Student: A tyrosine on one strand of the target, an archaeal ADP-ribose pyrophosphatase, lies against two loops of our starting nanobody. Here are both chains, each numbered sequentially.

Target: MEHQRPRITAAVLVEKDGKFLLAERNKQNYNGYWVIPGGGVQFGETLKDAAVRELKEETNIDADIIKQICYKEIINVPGNYHSIVFYYLAKPKNNNIKAKGDVSQAKFFSIEEIKKLKIAESVELVLKEAGFWK

Nanobody: QVQLQESGGGLVQPGGSLRLSCAASGSTSSIFSMGWYRQVPGKERELVATITNGGITNFADSARGRFTISRGNAKNTVYLQMNNLKPEDTAVYYCWSLDTDPDGLETWGQGTQVTVSS

A model of the two together, with the target as the first chain:
Amino acid sequence: MEHQRPRITAAVLVEKDGKFLLAERNKQNYNGYWVIPGGGVQFGETLKDAAVRELKEETNIDADIIKQICYKEIINVPGNYHSIVFYYLAKPKNNNIKAKGDVSQAKFFSIEEIKKLKIAESVELVLKEAGFWK
Amino acid sequence: QVQLQESGGGLVQPGGSLRLSCAASGSTSSIFSMGWYRQVPGKERELVATITNGGITNFADSARGRFTISRGNAKNTVYLQMNNLKPEDTAVYYCWSLDTDPDGLETWGQGTQVTVSS
Repeated sequence: MEHQRPRITAAVLVEKDGKFLLAERNKQNYNGYWVIPGGGVQFGETLKDAAVRELKEETNIDADIIKQICYKEIINVPGNYHSIVFYYLAKPKNNNIKAKGDVSQAKFFSIEEIKKLKIAESVELVLKEAGFWK
Repeated sequence: QVQLQESGGGLVQPGGSLRLSCAASGSTSSIFSMGWYRQVPGKERELVATITNGGITNFADSARGRFTISRGNAKNTVYLQMNNLKPEDTAVYYCWSLDTDPDGLETWGQGTQVTVSS
């Protein structure tokens, strides 16, 4: 693109019975990160539709959005990177987890299990904002 | 975690050239940008040049026109070609990367000394 613009990303924290769905990025040398499923918002797509679409594409989970939890801005002008990520809370409509694409695994974890994982910084932040992190 | 290893620093006369190389290893699949900063003792680290995985570059004014930046074919290596070097370019040069997974994380190399001596 000739003019730089922020990219918009939507992600969804799926909660069931005190456990949370995370996806592992394809890893190298055991150093992959668990993240909240999500991805870029397409032209003509709402934030909620993008979050649900990315969730389905990455994990095969359908979900009902409950609310927006928070957003995060990632700005690095020297690196030519600017992203706004919107995070939603959702409940799953099915339990047929199947990791797809650049996701190597997807699974529900309790908070105690998440504390033992290698997680993206946003996972802890979003869980705290939603009131689940203890 | 990404690890960065610089090479190519050294001593050069004014007007000379050097090529710095930096190789990234570890969890490199989400590196969005790589580049170079430099630091003179007692001063803050400053931008020299960056390049995105799509080839978009950013240069400090002091480097524009004299330096070029490129990424290798696998995009896990970044090169800084420094031409027409001046004593003011003397600094420790740090490789830098920006990883969009996780969350815009910056990683720094250990640095390589460039000395331009008249």

How does the interface begin?

Tutor: That tyrosine is target Y81, touched by binder F32, L98 and T100. CDR2 lies along target P78 and N80, while CDR3 reaches target R25 and S122. Every structure here is computed rather than measured, and changes in binding come from a prediction model's score for each variant's interface.

Student: What does the binder swap I56T do?

Tutor: It is about neutral by the score, so the starting sequence remains the working design. In CDR2, isoleucine only grazes target Q4 and N80, and threonine grazes N80 alone, so little seems to be at stake.

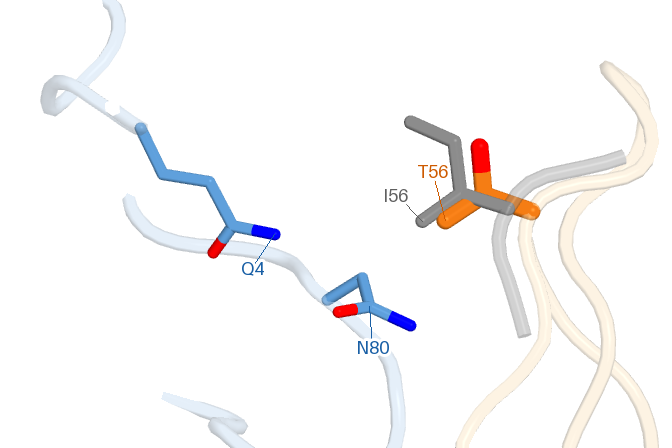
I56T near target Q4 and N80, with the old side chain gray, the new one orange and target residues blue. The close-ups each come from a single predicted structure, whose polar contacts are dashed; only those that persist from model to model count as bonds in the text.

Student: And F32L+D101G?

Tutor: The pair is computed to be favorable and becomes the working design. In CDR1, leucine still rests on target Y81. In CDR3, glycine gives up a salt bridge to target R25, but its backbone hydrogen-bonds to Y81. The pose shifts, and binder D99 takes over the bridge. Glycine's flexibility may allow this, though neither swap is tested alone.

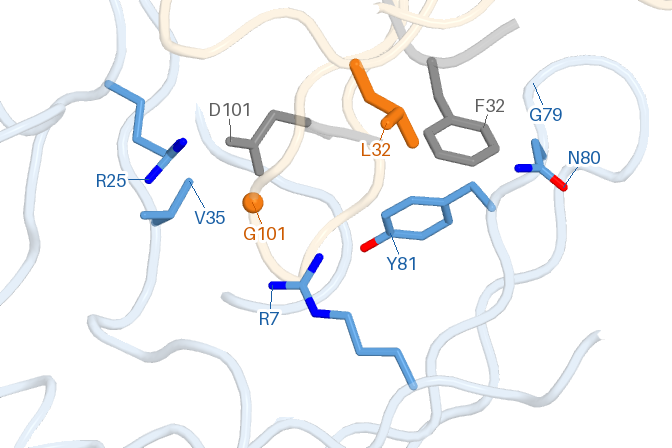
F32L+D101G amid target R7, R25, V35 and G79 to Y81.

Student: What about L32F+T52N+I56Y+T100S?

Tutor: This variant is superior by the score, and all four swaps carry forward. The restored phenylalanine contacts target R7 as well as Y81. Binder N52 adds hydrogen bonds to target Q4 and the N80 backbone, while Y56 lies against Q4 and bonds to E2 and N80. Binder S100 keeps threonine's backbone bond to R7. The richer CDR2 network is a plausible cause, but the credit is shared.

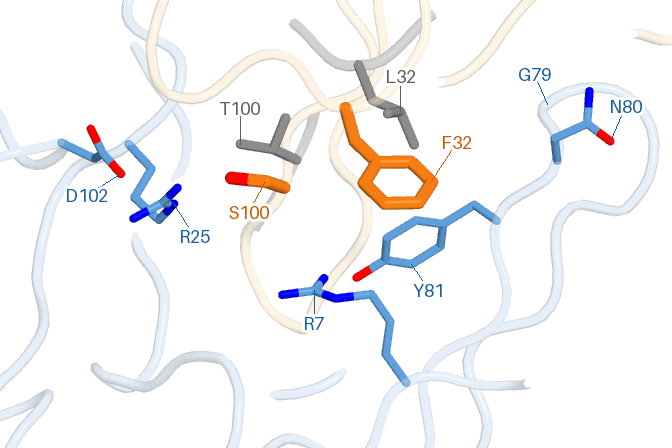
L32F and T100S, with target R7, R25, Y81 and D102 among the residues drawn.

Student: How does G101R+T107Y fare?

Tutor: It is expected to hurt badly, so the working design stands. Arginine reaches target E58 for a salt bridge, but sits beside the likewise positive R25 and loses glycine's bond to Y81. Further along CDR3, tyrosine abandons threonine's contacts with target N26 and Q28. Either change could be responsible.

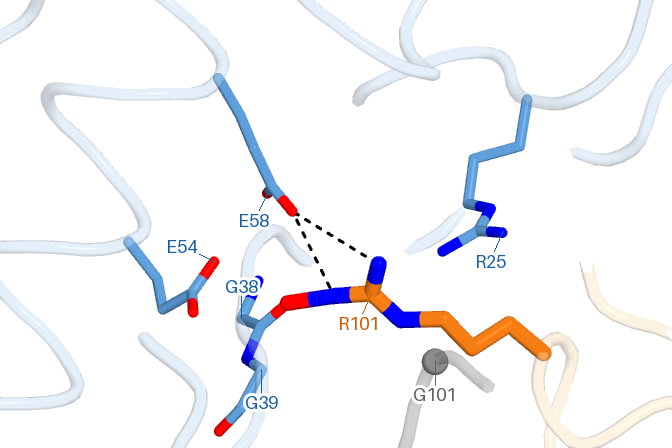
G101R near target R25, G38, G39, E54 and E58.

Student: And G104Y+L105I, also in CDR3?

Tutor: That is computed to be strongly unfavorable. Tyrosine adds contacts with target N76 and Y81, and isoleucine keeps leucine's with N26 and Y33. However, binder L98 loses N76 and T50 loses G79, so the new ring may displace existing contacts.

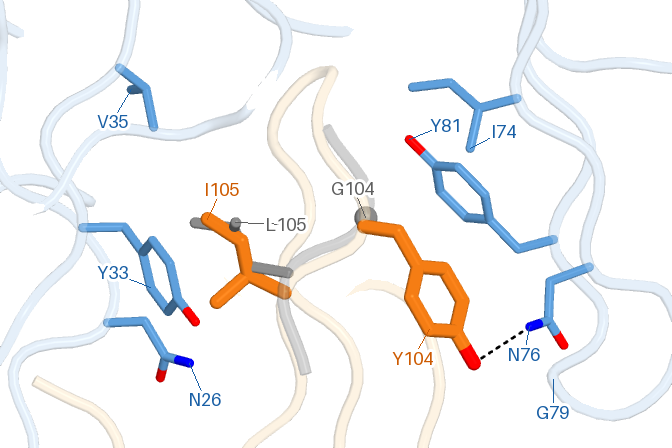
G104Y+L105I among target residues including N26, Y33, N76 and Y81.

Student: What happens with Y56F+D103S?

Tutor: It is far inferior by the score, and the complex cannot be placed reliably. Phenylalanine lacks the hydroxyl that could bond to the backbone of target E2. Serine shortens an aspartate that touched target A120 and bonded to S122. With no trustworthy structure, these are only suspects.

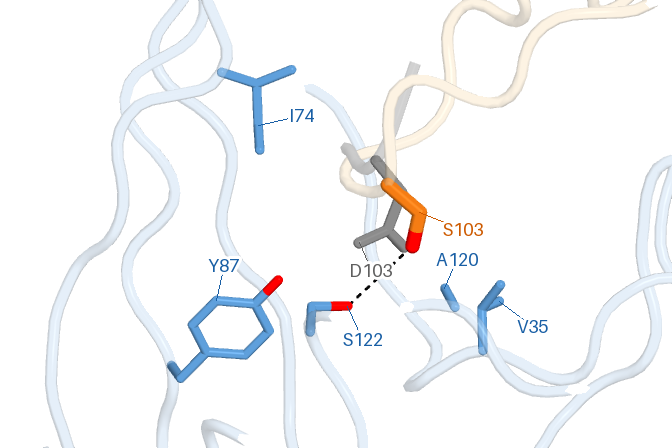
D103S near target V35, I74, Y87, A120 and S122.

Student: Then F32N+Y56I?

Tutor: These swaps are expected to hurt. Asparagine bonds to the backbone of target G79 but gives up the ring's packing on R7 and Y81. Isoleucine touches only target N80, and binder N52 loses its bond to Q4. The smaller side chains probably cover this surface less well.

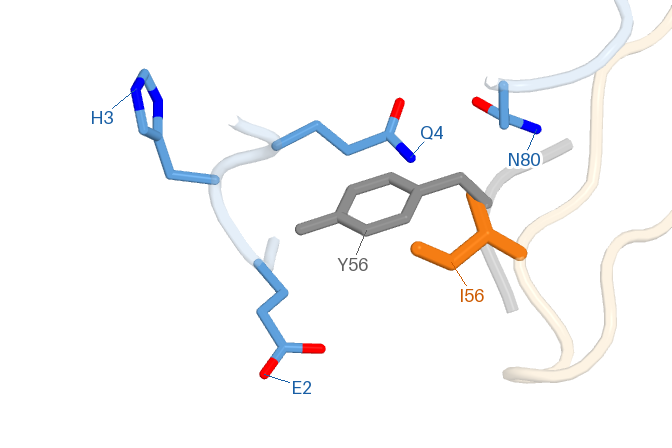
Y56I from this pair, beside target E2, H3, Q4 and N80.

Student: What of Y56I+L98R?

Tutor: By the score, it is much inferior. Isoleucine retains only the contact with target Q4. In CDR3, arginine stays on target Y81 but leaves N76, and binder S33 and T50 lose their bonds to the backbone of G79 and P78. A long, charged side chain may fit poorly there.

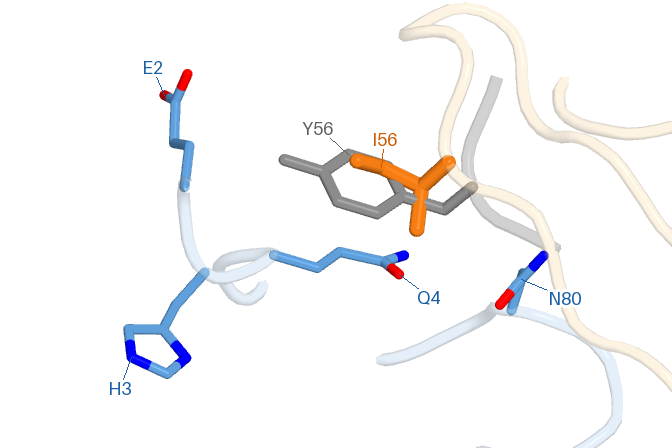
Y56I from this variant, with target E2, H3, Q4 and N80.

Student: And S33D+N52T+T57I+G101R?

Tutor: The set is computed to be very unfavorable, and no dependable binding arrangement emerges. It alters three residues that hydrogen-bonded to target G79, Q4, N80 and Y81, plus binder T57, which merely brushed N80. Arginine at 101 again accompanies a large drop, but the blame cannot be divided.

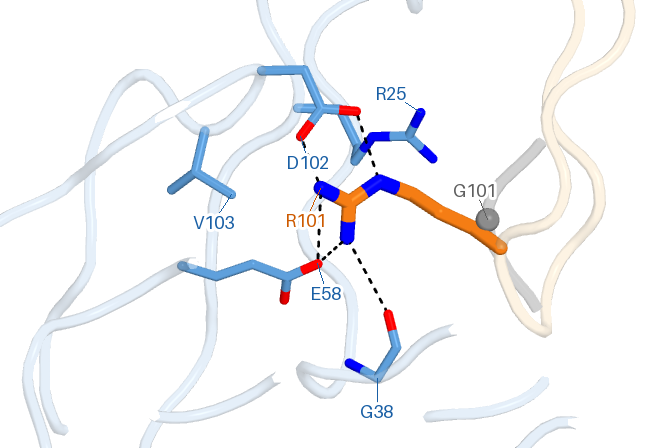
G101R near target R25, G38, E58, D102 and V103.

Student: How about Y56I+L98Q+S100D+E106P?

Tutor: It is expected to hurt greatly. Binder D100 gains a salt bridge to target R25, but I56 scarcely reaches E2 and Q98 leaves N76. Proline, which has no backbone NH, loses glutamate's backbone bond to target N26. One new charge pair apparently cannot offset all that.

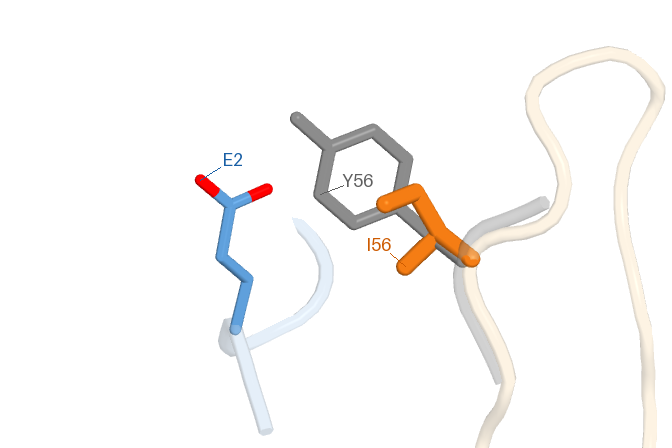
Y56I near target E2, with the old binder laid onto the new pose.

Student: And N52F+Y56Q, both in CDR2?

Tutor: The variant is inferior by the score. Phenylalanine still lies on target N80, but its ring cannot make asparagine's hydrogen bonds. Glutamine only skims target Q4 and N80. Together they dismantle the polar network at this edge, which likely explains the decline.

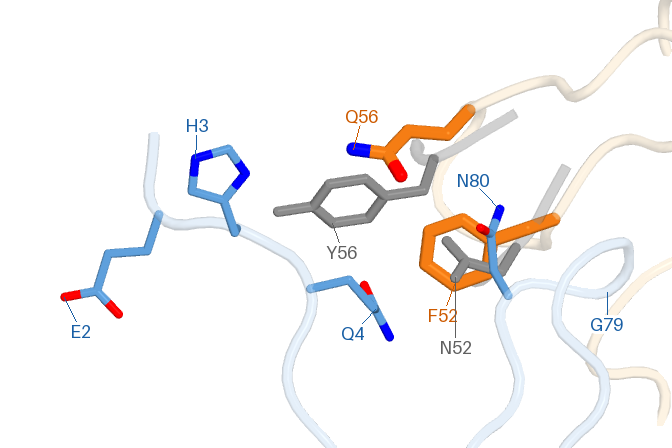
N52F+Y56Q beside target E2, H3, Q4, G79 and N80.

Student: What comes of F32Y+Y56I+S100K+E106R?

Tutor: It is computed to be highly unfavorable. Binder K100 forms a salt bridge with target D102, and R106 reaches N76 and G79. But the pose shifts: binder Y32 is off target Y81, I56 hardly touches anything, and L47 leaves P78. The new contacts seem to come at the expense of central ones.

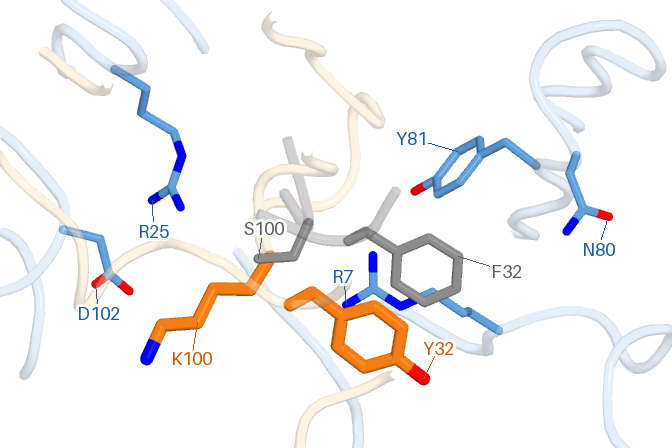
S100K and F32Y amid target R7, R25, N80, Y81 and D102.

Student: And L98I alone?

Tutor: This swap is expected to help, and it joins the working design. Isoleucine contacts target N76 and Y81 just as leucine does, while binder G104 gains a backbone bond to Y81. Branching closer to the backbone may settle the loop, though the contacts explain little.

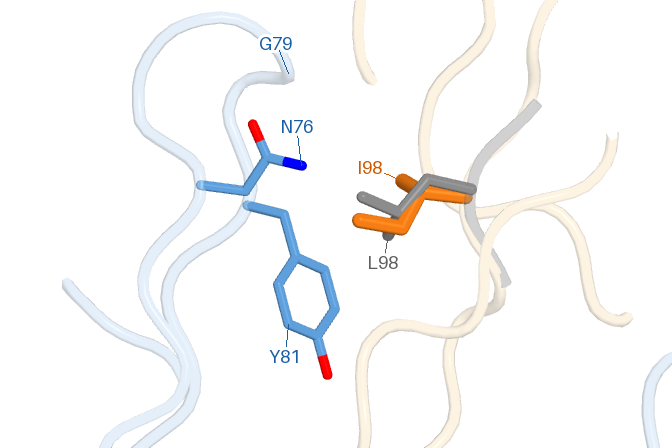
L98I against target N76, G79 and Y81.

Student: What about T50S+P102H?

Tutor: The result is superior by the score, and both swaps are kept. In CDR2, serine preserves the bond to the backbone of target P78 but drops threonine's contacts with G79 and N80. In CDR3, proline sat against target T9, G38, G39 and V85. Histidine leaves G39 but extends to A11 and Y87 and bonds to the I36 backbone. It may fill this pocket better, although its effect is not isolated.

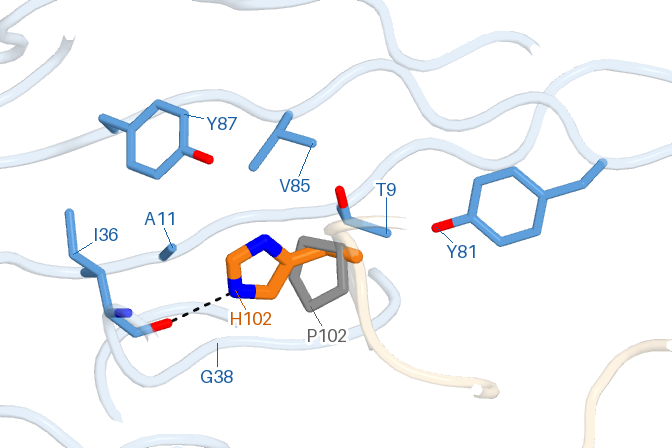
P102H among target T9, A11, I36, G38, Y81, V85 and Y87.

Student: And D99K?

Tutor: It is computed to be severely unfavorable, leaving the binder's position uncertain. The aspartate formed a salt bridge with target R25. Lysine would bring a positive charge to that arginine, presumably turning attraction into repulsion.

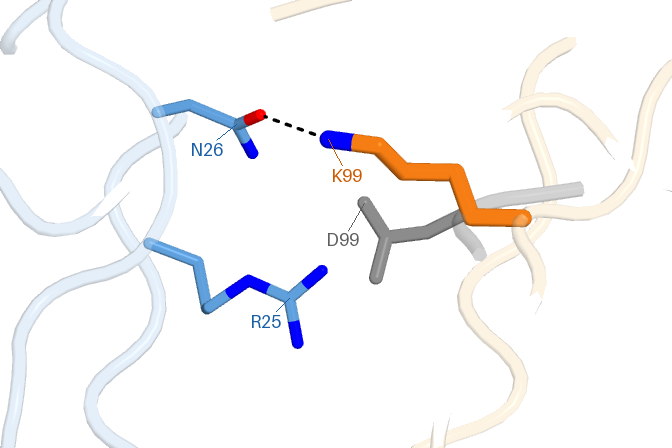
D99K next to target R25 and N26.

Student: How does H102Y do?

Tutor: It is expected to hurt considerably. Tyrosine keeps histidine's pocket contacts and adds some with target I36 and S83, so the local picture does not explain the drop. Elsewhere, binder S29 loses target D102, F32 loses N80 and L105 loses A120. Perhaps the larger ring nudges the binder out of place.

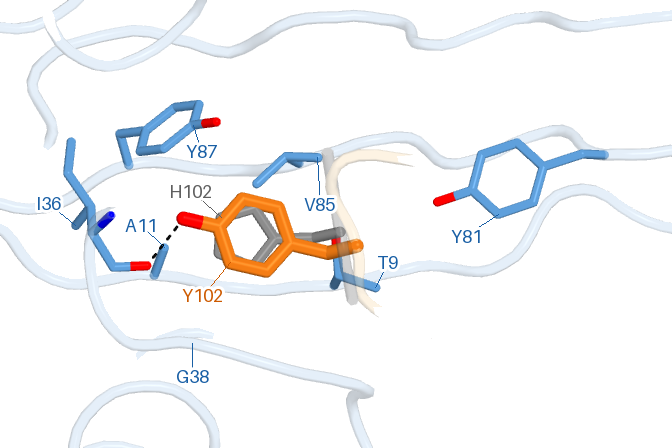
H102Y among target T9, A11, I36, G38, Y81, V85 and Y87.

Student: And S29H+D103L?

Tutor: The score makes it far inferior. In CDR1, histidine loses serine's hydrogen bond to target D102. Leucine trades target A120 and the S122 bond for nonpolar contact with V35 and I74, while binder H102 slips from A11 and Y87. Both polar anchors go at once, so their costs cannot be separated.

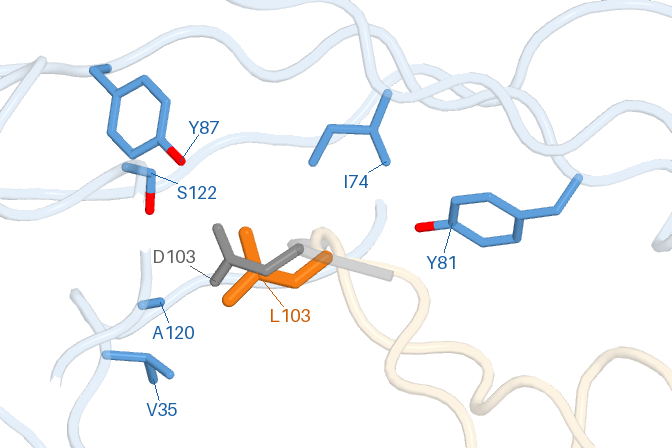
D103L near target V35, I74, Y81, Y87, A120 and S122.

Student: Which design is best overall?

Tutor: The one carrying T50S+T52N+I56Y+L98I+T100S+D101G+P102H. It is far superior to the start by the score, and its interface is predicted with confidence.

Final nanobody: QVQLQESGGGLVQPGGSLRLSCAASGSTSSIFSMGWYRQVPGKERELVASINNGGYTNFADSARGRFTISRGNAKNTVYLQMNNLKPEDTAVYYCWSIDSGHDGLETWGQGTQVTVSS

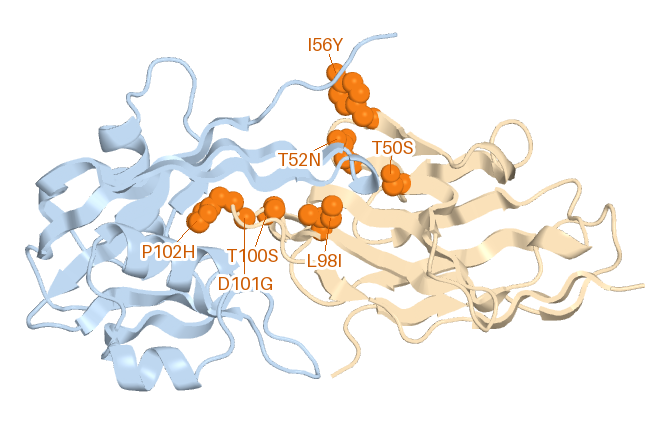
The final complex, with the target pale blue, the binder pale orange and side chains that differ from the start as orange spheres.

Student: So what does this target want from a binder?

Tutor: The predictions favor surrounding target Y81 with nonpolar side chains, binder F32 and I98, and with backbone bonds from G101, H102 and G104. Single swaps give the firmest lessons: isoleucine over leucine at 98, aspartate over lysine at 99 opposite target R25, and histidine over tyrosine in the pocket at 102.

Less directly, they favor small hydroxyl side chains at binder 33 and 50 for the backbone of target G79 and P78, and asparagine at 52 with tyrosine at 56 against Q4 and N80. Binder S29 and D103 supply polar anchors to target D102 and S122.

They argue against positive charge near target R25, bulk in place of the CDR3 glycines, and new contacts that cost the existing hold on target P78 through Y81.